The target is a putative transcriptional regulator from Sulfolobaceae.

Target sequence: MLYKLDEVIENKGWDTRKKILELLQSKEMTAYEISKILELNYSTVKYHLELLERVGLVTVKKDKRNRYLYKANNNIKILNLIDK

Starting binder sequence: SREADERLFDLLDRIAARAGPVAPLFSYVIRVWRRRYRRARRAGESTDGFFRSKARKLRRFIREDPDNPGAETAKRLLAAIEAR

This is the structural model for those sequences.
């Protein structure tokens, strides 16, 4: 919430962050699961997830196995309005 | 006219600013749409077509996500565009 939304959306890597958000709309996932599906480096995925969390587009929680599970905020579908 | 369309965008911005917790997302959407409108106008593309396209997106959003926290704001944006 401290970062402006345009710094996340208009910056380099938005296409990747959008793909991450689309995956997270279907289910909660760890950064590892996202990295395997998108065929991206784990640290790259963690970086994007950190940015998305800072602006409130994803949330994270620890599950019973101490894994970090990420979830998309329902309001991200508003961003579909900018699709071509 | 160009001036009338810019006044419409000013109204859309005001509607977005009143969207409560989702206001930053809608404000970003309107900023993107205004930039794309200006680009389309400079390219000689249809401005009526531009707004019909945005109305179609808003109708789809409202239809597909009626319980979204942005649904009421989307309805207000749509009404403003339809009154153009």
């Amino acid at each position: 919430m401290l970062y402006k939304l345009d710094e996340v959306i208009e910056n380099k890597g938005w296409d990747t962050r959008k793909k991450i958000l689309e995956l997270l709309q279907s289910k909660e996932m760890t950064a590892y699961e996202i990295s395997k599906i998108l065929e991206l480096n784990y640290s790259t995925v963690k970086y994007h997830l950190e940015l998305l969390e800072r602006v409130g587009l994803v949330t994270v929680k620890k599950d019973k196995r101490n894994r970090y599970l990420y979830k998309a905020n329902n309001n991200i579908k508003i961003l579909n309005l900018i699709d071509k | 006219s160009r001036e009338a369309d810019e006044r419409l965008f000013d109204l859309l911005d005001r509607i977005a600013a009143r969207a409560g917790p989702v206001a930053p997302l809608f404000s970003y959407v309107i900023r993107v749409w205004r930039r794309r409108y200006r680009r389309a106008r400079r390219a000689g593309e249809s401005t009526d077509g531009f707004f019909r396209s945005k109305a179609r997106k808003l109708r789809r959003f409202i239809r597909e996500d009626p319980d979204n926290p942005g649904a009421e704001t989307a309805k207000r944006l749509l009404a403003a565009i339809e009154a153009r």

Every structure and outcome here is a computed prediction, and none has been tested by experiment.

Is a binder with Phe26 to Asp, Arg35 to Lys, Lys57 to Glu and Phe61 to Tyr worse at binding than the starting design? Yes, it is predicted to be worse. In the starting binder, Phe26 and Phe61 lie against the target's Ile78 and Leu81, Lys57 also touches that leucine, and Arg35 pairs with target Glu10. The candidate has no reliable bound position, so its contacts cannot be read. Acids beside a greasy patch are a plausible cause, but no swap is isolated.

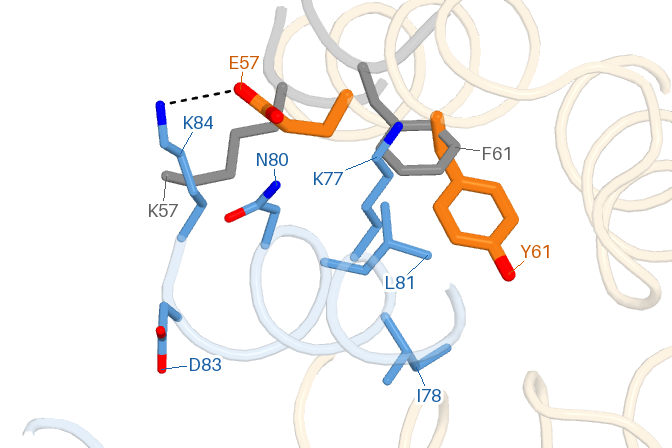
Phe61 to Tyr and Lys57 to Glu, old side chains gray and new ones orange, with target residues including Lys77, Ile78, Leu81 and Asp83 in blue. In every panel, a dashed line is a polar contact in that particular model; the discussion ignores those that don't recur across predictions.

How do Arg36 to Val and Lys57 to His alter the interaction? They leave it about the same in the prediction, so the starting design stays. The valine loses the arginine's hydrogen bond to the backbone of target Ile82. The histidine rests on target Lys84 without the lysine's backbone bonds. Those bonds seem dispensable here, though a new contact between binder Tyr28 and target Ile82 may compensate.

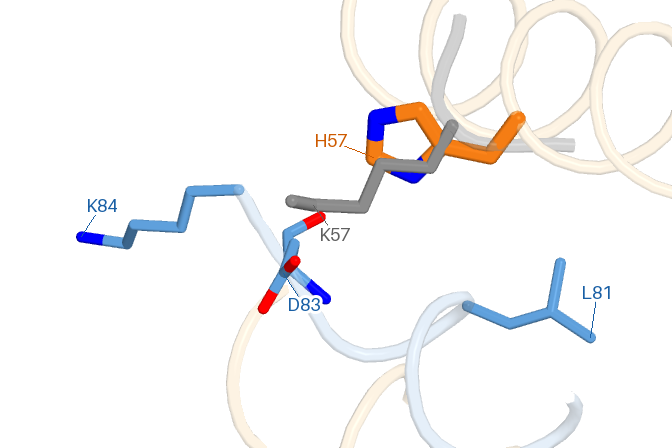
Lys57 to His, beside target Leu81, Asp83 and Lys84.

Would Phe61 to Leu with Asn68 to Gln be a step backward? No, the computed result is more like standing still, and neither is kept. Leucine covers the same target residues as phenylalanine, Lys77, Ile78 and Leu81, suggesting that an aromatic ring is optional there. The hydrogen bond to target Asn74 goes, as does binder Asp65's salt bridge to target Lys77, at no evident net cost.

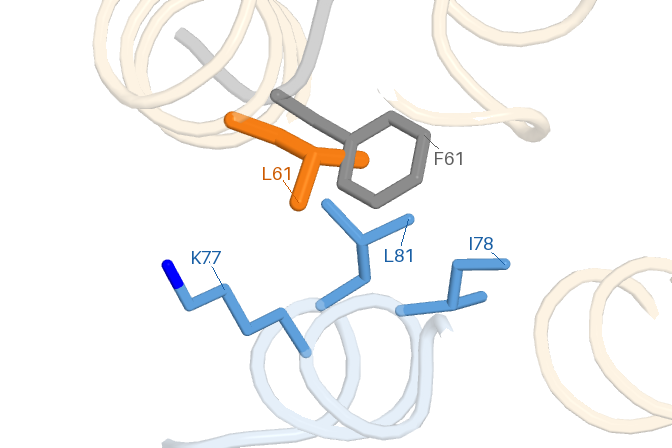
Phe61 to Leu, with target Lys77, Ile78 and Leu81.

What do Phe26 to Leu, Arg36 to Glu, Arg39 to Ala and Asp65 to Glu do to the interaction? Nothing notable; predicted binding holds, and the starting design remains. The leucine keeps target Ile78 but lets go of Leu81. Binder Glu36 only grazes target Ile82, binder Glu65 touches target Lys77 without a salt bridge, and position 39 has no lasting contact either way. A smaller hydrophobic residue seems acceptable at 26.

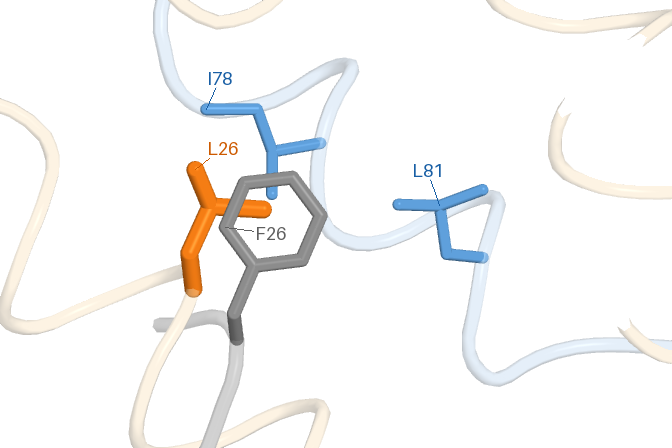
Phe26 to Leu, near target Ile78 and Leu81.

Would Ala4 to Gly, Arg36 to Lys, Asp65 to Asn and Ile81 to Val in the binder help or hurt? They help predicted binding, and all four enter the best design so far. Lys36 preserves the backbone bond to target Ile82, while Asn65 gives up the salt bridge to target Lys77. Neither of the other positions steadily touches the target. Elsewhere, binder Leu25, Tyr28 and Val29 gain packing on target Leu57, Ile82 and Ile78, respectively. The helix may sit more snugly, but the swapped residues' own contacts do not explain the gain.

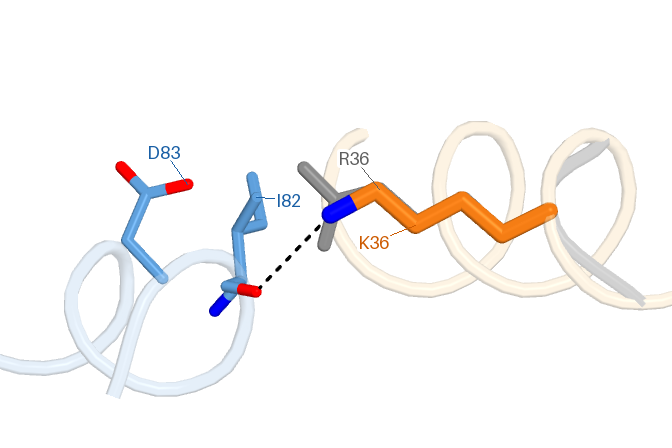
Arg36 to Lys by target Ile82 and Asp83, with the old binder overlaid on the new pose.

True or false: Val22 to Gly, Phe26 to Ser, Arg35 to Pro and Leu58 to Lys strengthen binding? False; predicted binding gets much weaker, and no dependable complex emerges. Binder Val22, Phe26 and Leu58 together cover target Asn75, Ile78 and Leu81. Glycine and serine strip away nonpolar surface, lysine brings a charge to it, and proline can break a helix while also removing the salt bridge to target Glu10. Any of these could contribute.

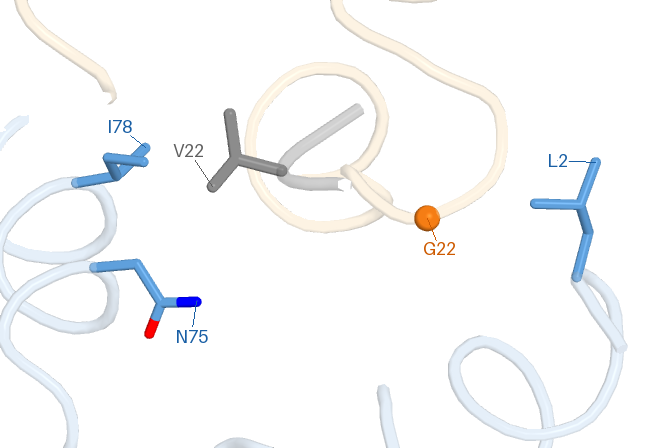
Val22 to Gly near target Leu2, Asn75 and Ile78, with the candidate overlaid on the earlier pose.

Is the candidate with Phe26 to Val and Arg35 to Lys worse than the best design so far? No, it is predicted to bind better, and both swaps are carried forward. Valine holds target Ile78 but no longer reaches Leu81, and the lysine drops the salt bridge to target Glu10. Those losses hardly explain an improvement. Binder Leu25 does gain target Ile9, so perhaps less bulk lets the helix settle differently.

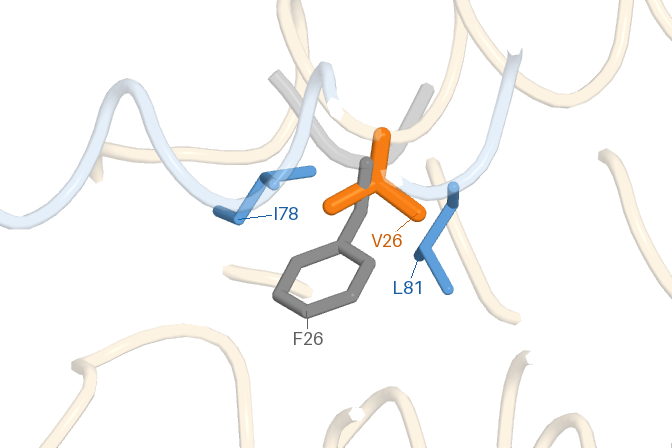
Phe26 to Val, beside target Ile78 and Leu81.

How do Pro21 to Asp and Lys57 to Asp change the interaction? It is greatly diminished in the prediction. Binder Lys57 lies along target Leu81 and bonds to the backbone of target Asp83, whereas its replacement puts a negative charge close to that same acid. Repulsion is a likely cause, and would fit the earlier tolerance of histidine. Position 21 also loses its faint touch on target Leu5, so it may share the blame.

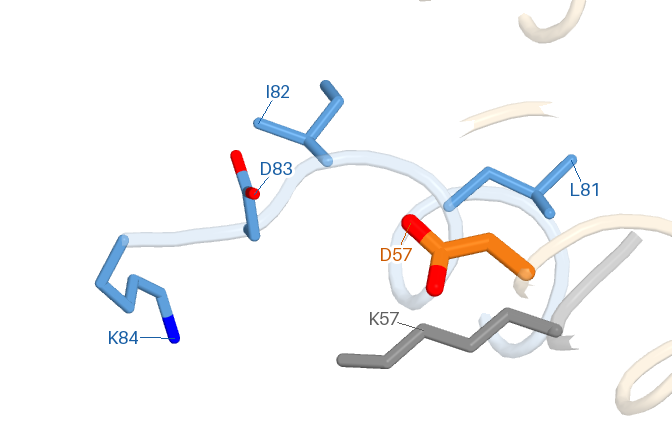
Lys57 to Asp, with target Leu81, Ile82, Asp83 and Lys84.

Would Tyr28 to Val with Arg31 to Lys set this binder back? Yes, modelled binding worsens sharply. Binder Tyr28 spreads across target Ile9, Glu10, Trp14, Leu79 and Ile82, and hydrogen bonds to target Trp14 and Lys18. Valine, short and without a hydroxyl, meets only target Leu5 and Asp6. Meanwhile the salt bridge from position 31 moves from target Glu10 to Asp6. Losing the tyrosine's reach looks like the larger change.

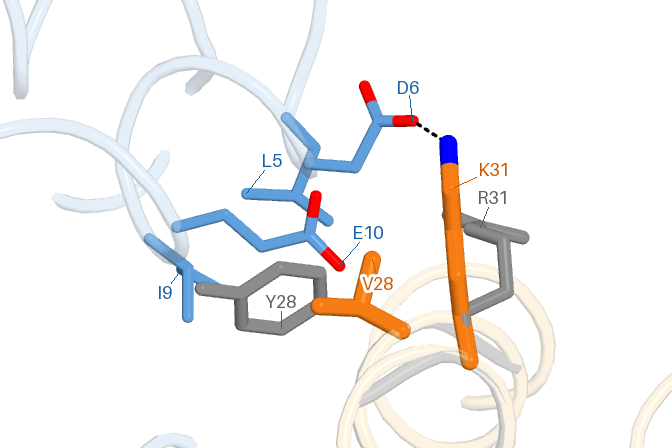
Tyr28 to Val and Arg31 to Lys by target Leu5, Asp6, Ile9 and Glu10, with the old binder superimposed on the new pose.

What happens to the interaction with Leu25 to Phe and Tyr28 to Ile? It is predicted to loosen. Isoleucine finds target Leu5, Ile9 and Leu79, but cannot supply the tyrosine's hydrogen bonds. Phenylalanine trades target Ile9 and Ile78 for Leu57 and Ile76, and binder Val22 and Val29 also come away from target Ile78. Being hydrophobic is apparently not enough when the shape changes.

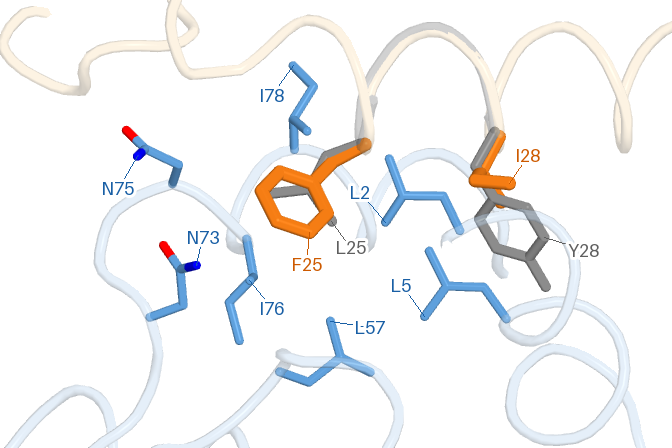
Leu25 to Phe and Tyr28 to Ile near target Leu5, Leu57, Asn75 and Ile76, with the old binder placed on the new pose.

Do Ala19 to Gly and Tyr28 to His help or hurt? They hurt predicted binding. Histidine keeps target Ile9, Glu10 and Trp14, hydrogen bonding to the latter two, but loses target Leu79, Ile82 and the bond to Lys18. A smaller polar ring seems to do only part of tyrosine's job. Position 19 has no steady contact, although glycine could make its helix less stable.

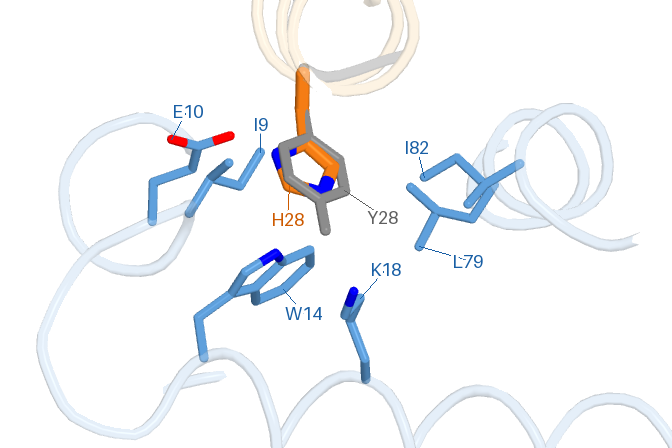
Tyr28 to His, among target Ile9, Glu10, Trp14, Lys18, Leu79 and Ile82.

Is it true that Val22 to Gln, Leu25 to Val, Trp33 to Asn and Lys57 to Asp strengthen binding? No, it is expected to get far weaker. Glutamine exchanges packing on target Ile78 for a backbone bond to target Asn75, and the shorter Val25 loses target Ile9 and Asn75. Binder Asn33 and Asp57 merely brush target Leu81, which their predecessors cover. The likely problem is thinner packing across the hydrophobic face.

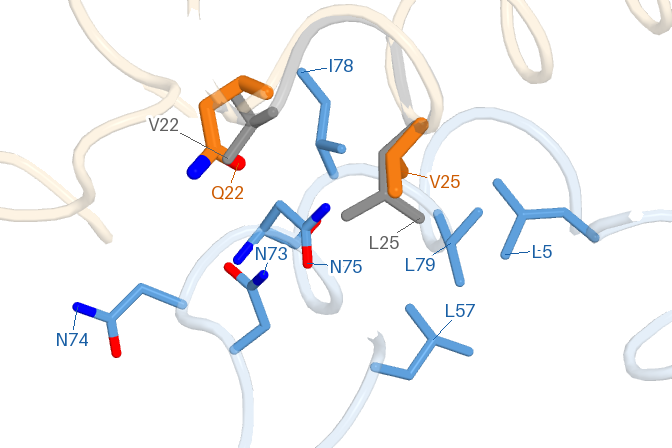
Leu25 to Val and Val22 to Gln by target Asn75, Ile78 and Leu79, with the old binder overlaid on the new pose.

Does a candidate with Tyr28 to Trp and Phe61 to Trp bind worse than the best design so far? Yes, far worse in the prediction. Binder Trp61 retains the phenylalanine's partners and adds a backbone bond to target Lys77. Binder Trp28, however, loses target Glu10, Trp14, Lys18 and Ile82, while binder Leu25 slips off target Ile9 and Leu79. Suspicion falls on position 28, where a larger ring seems no substitute for tyrosine's shape and hydroxyl.

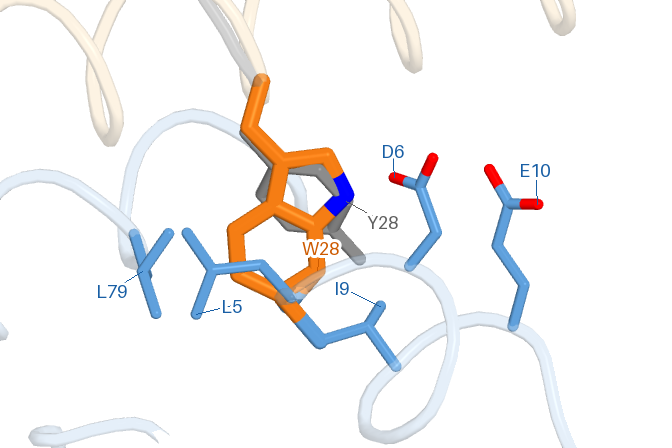
Tyr28 to Trp near target Leu5, Ile9, Glu10 and Leu79, with the old binder superimposed on the new pose.

How do Pro69 to Tyr and Glu72 to Pro affect the interaction? The modelled interaction is enhanced, and both join the best design so far. Like the proline it replaces, the loop's tyrosine lies against target Asn75, but it also reaches target Leu2. Its backbone now hydrogen bonds to that asparagine, perhaps using the amide hydrogen that proline lacks. Binder Pro21 and Asn68 gain contacts on the same patch. Position 72 has no stable target contact, though an effect on the loop's shape is possible.

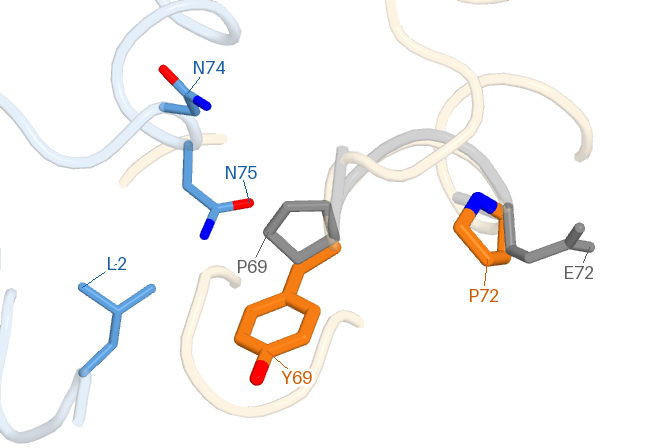
Pro69 to Tyr and Glu72 to Pro, with target Leu2, Asn74 and Asn75.

Would Trp33 to Asn with Tyr69 to Ser be a step backward? Yes, predicted binding worsens greatly. Asparagine preserves the hydrogen bond to the backbone of target Leu81, but not tryptophan's packing on that residue. Serine scarcely reaches target Asn75 and loses target Leu2. Both swaps remove a broad ring, and keeping a hydrogen bond does not appear to make up for the missing surface.

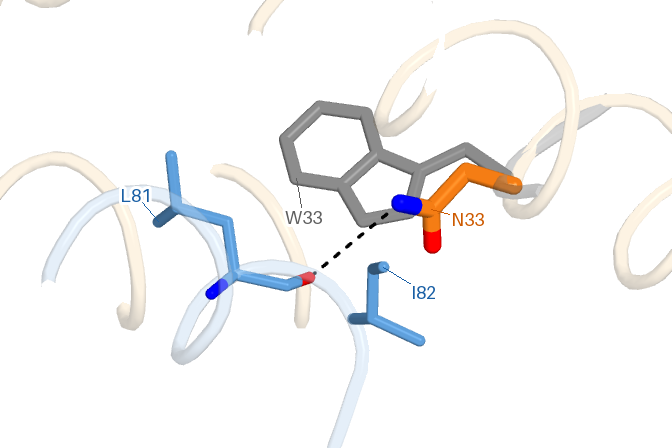
Trp33 to Asn by target Leu81 and Ile82, with the old binder placed on the new pose.

What do Pro24 to Phe and Val29 to Trp do to the interaction? They loosen it severely in the prediction, leaving no trustworthy bound arrangement. In the best design so far, binder Pro24 sits against target Leu5 and Asp6, and binder Val29 nestles among target Ile78, Leu81 and Ile82. Large rings may simply not fit, though there are no new contacts to confirm it.

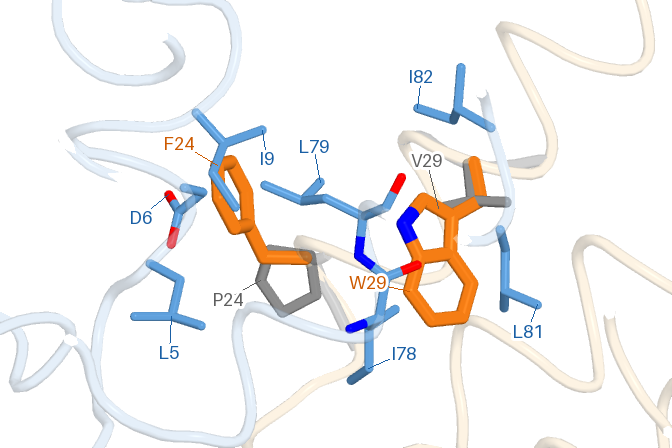
Pro24 to Phe and Val29 to Trp near target Leu5, Asp6, Ile78, Leu81 and Ile82, with the candidate overlaid on the earlier pose.

True or false: Asp13 to Glu, Val26 to Leu, Asn65 to Asp and Tyr69 to Pro strengthen binding? False; computed binding gets much weaker. Binder position 13 stays off the interface, Leu26 still touches target Ile78, and Asp65 regains its salt bridge to target Lys77. Proline, though, gives up target Leu2 and the hydrogen bond to target Asn75. That points again to binder Tyr69, without isolating it.

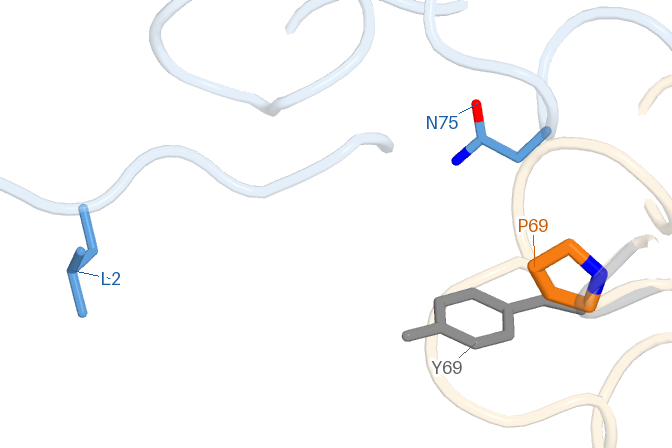
Tyr69 to Pro, beside target Leu2 and Asn75.

The best design overall is therefore the one that adds Pro69 to Tyr and Glu72 to Pro, and it is predicted to bind far better than the start. It also carries the binder swaps Ala4 to Gly, Phe26 to Val, Arg35 to Lys, Arg36 to Lys, Asp65 to Asn and Ile81 to Val.

Final sequence: SREGDERLFDLLDRIAARAGPVAPLVSYVIRVWRKKYRRARRAGESTDGFFRSKARKLRRFIRENPDNYGAPTAKRLLAAVEAR

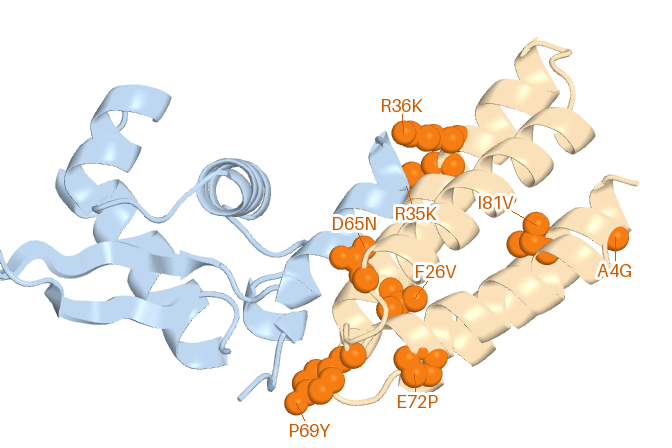
The final complex, with the target pale blue, the binder pale orange and side chains that differ from the start as orange spheres.

So what does this target want from a binder? The predictions favor closely fitted hydrophobic cover for its Leu5, Ile9, Ile78, Leu79, Leu81 and Ile82. On the binder, that means compact residues at 22, 24, 26 and 29, leucines at 25 and 58, tryptophan at 33, and phenylalanine or leucine at 61. They also favor tyrosines that combine packing with hydrogen bonding: one at 28, reaching target Trp14 and Lys18, and one at 69, against target Leu2 and Asn75. Around the edge, the favored design pairs Arg31 with target Glu10 and sets Lys36 and Lys57 against the end of the target chain, while a salt bridge to target Lys77 appears optional.

Since every swap comes in company, the warnings are inferences too. The predictions disfavor an acid at binder position 57, polar replacements on the hydrophobic face, bulky rings at 24, 25 or 29, and giving up Tyr28, Trp33 or Tyr69.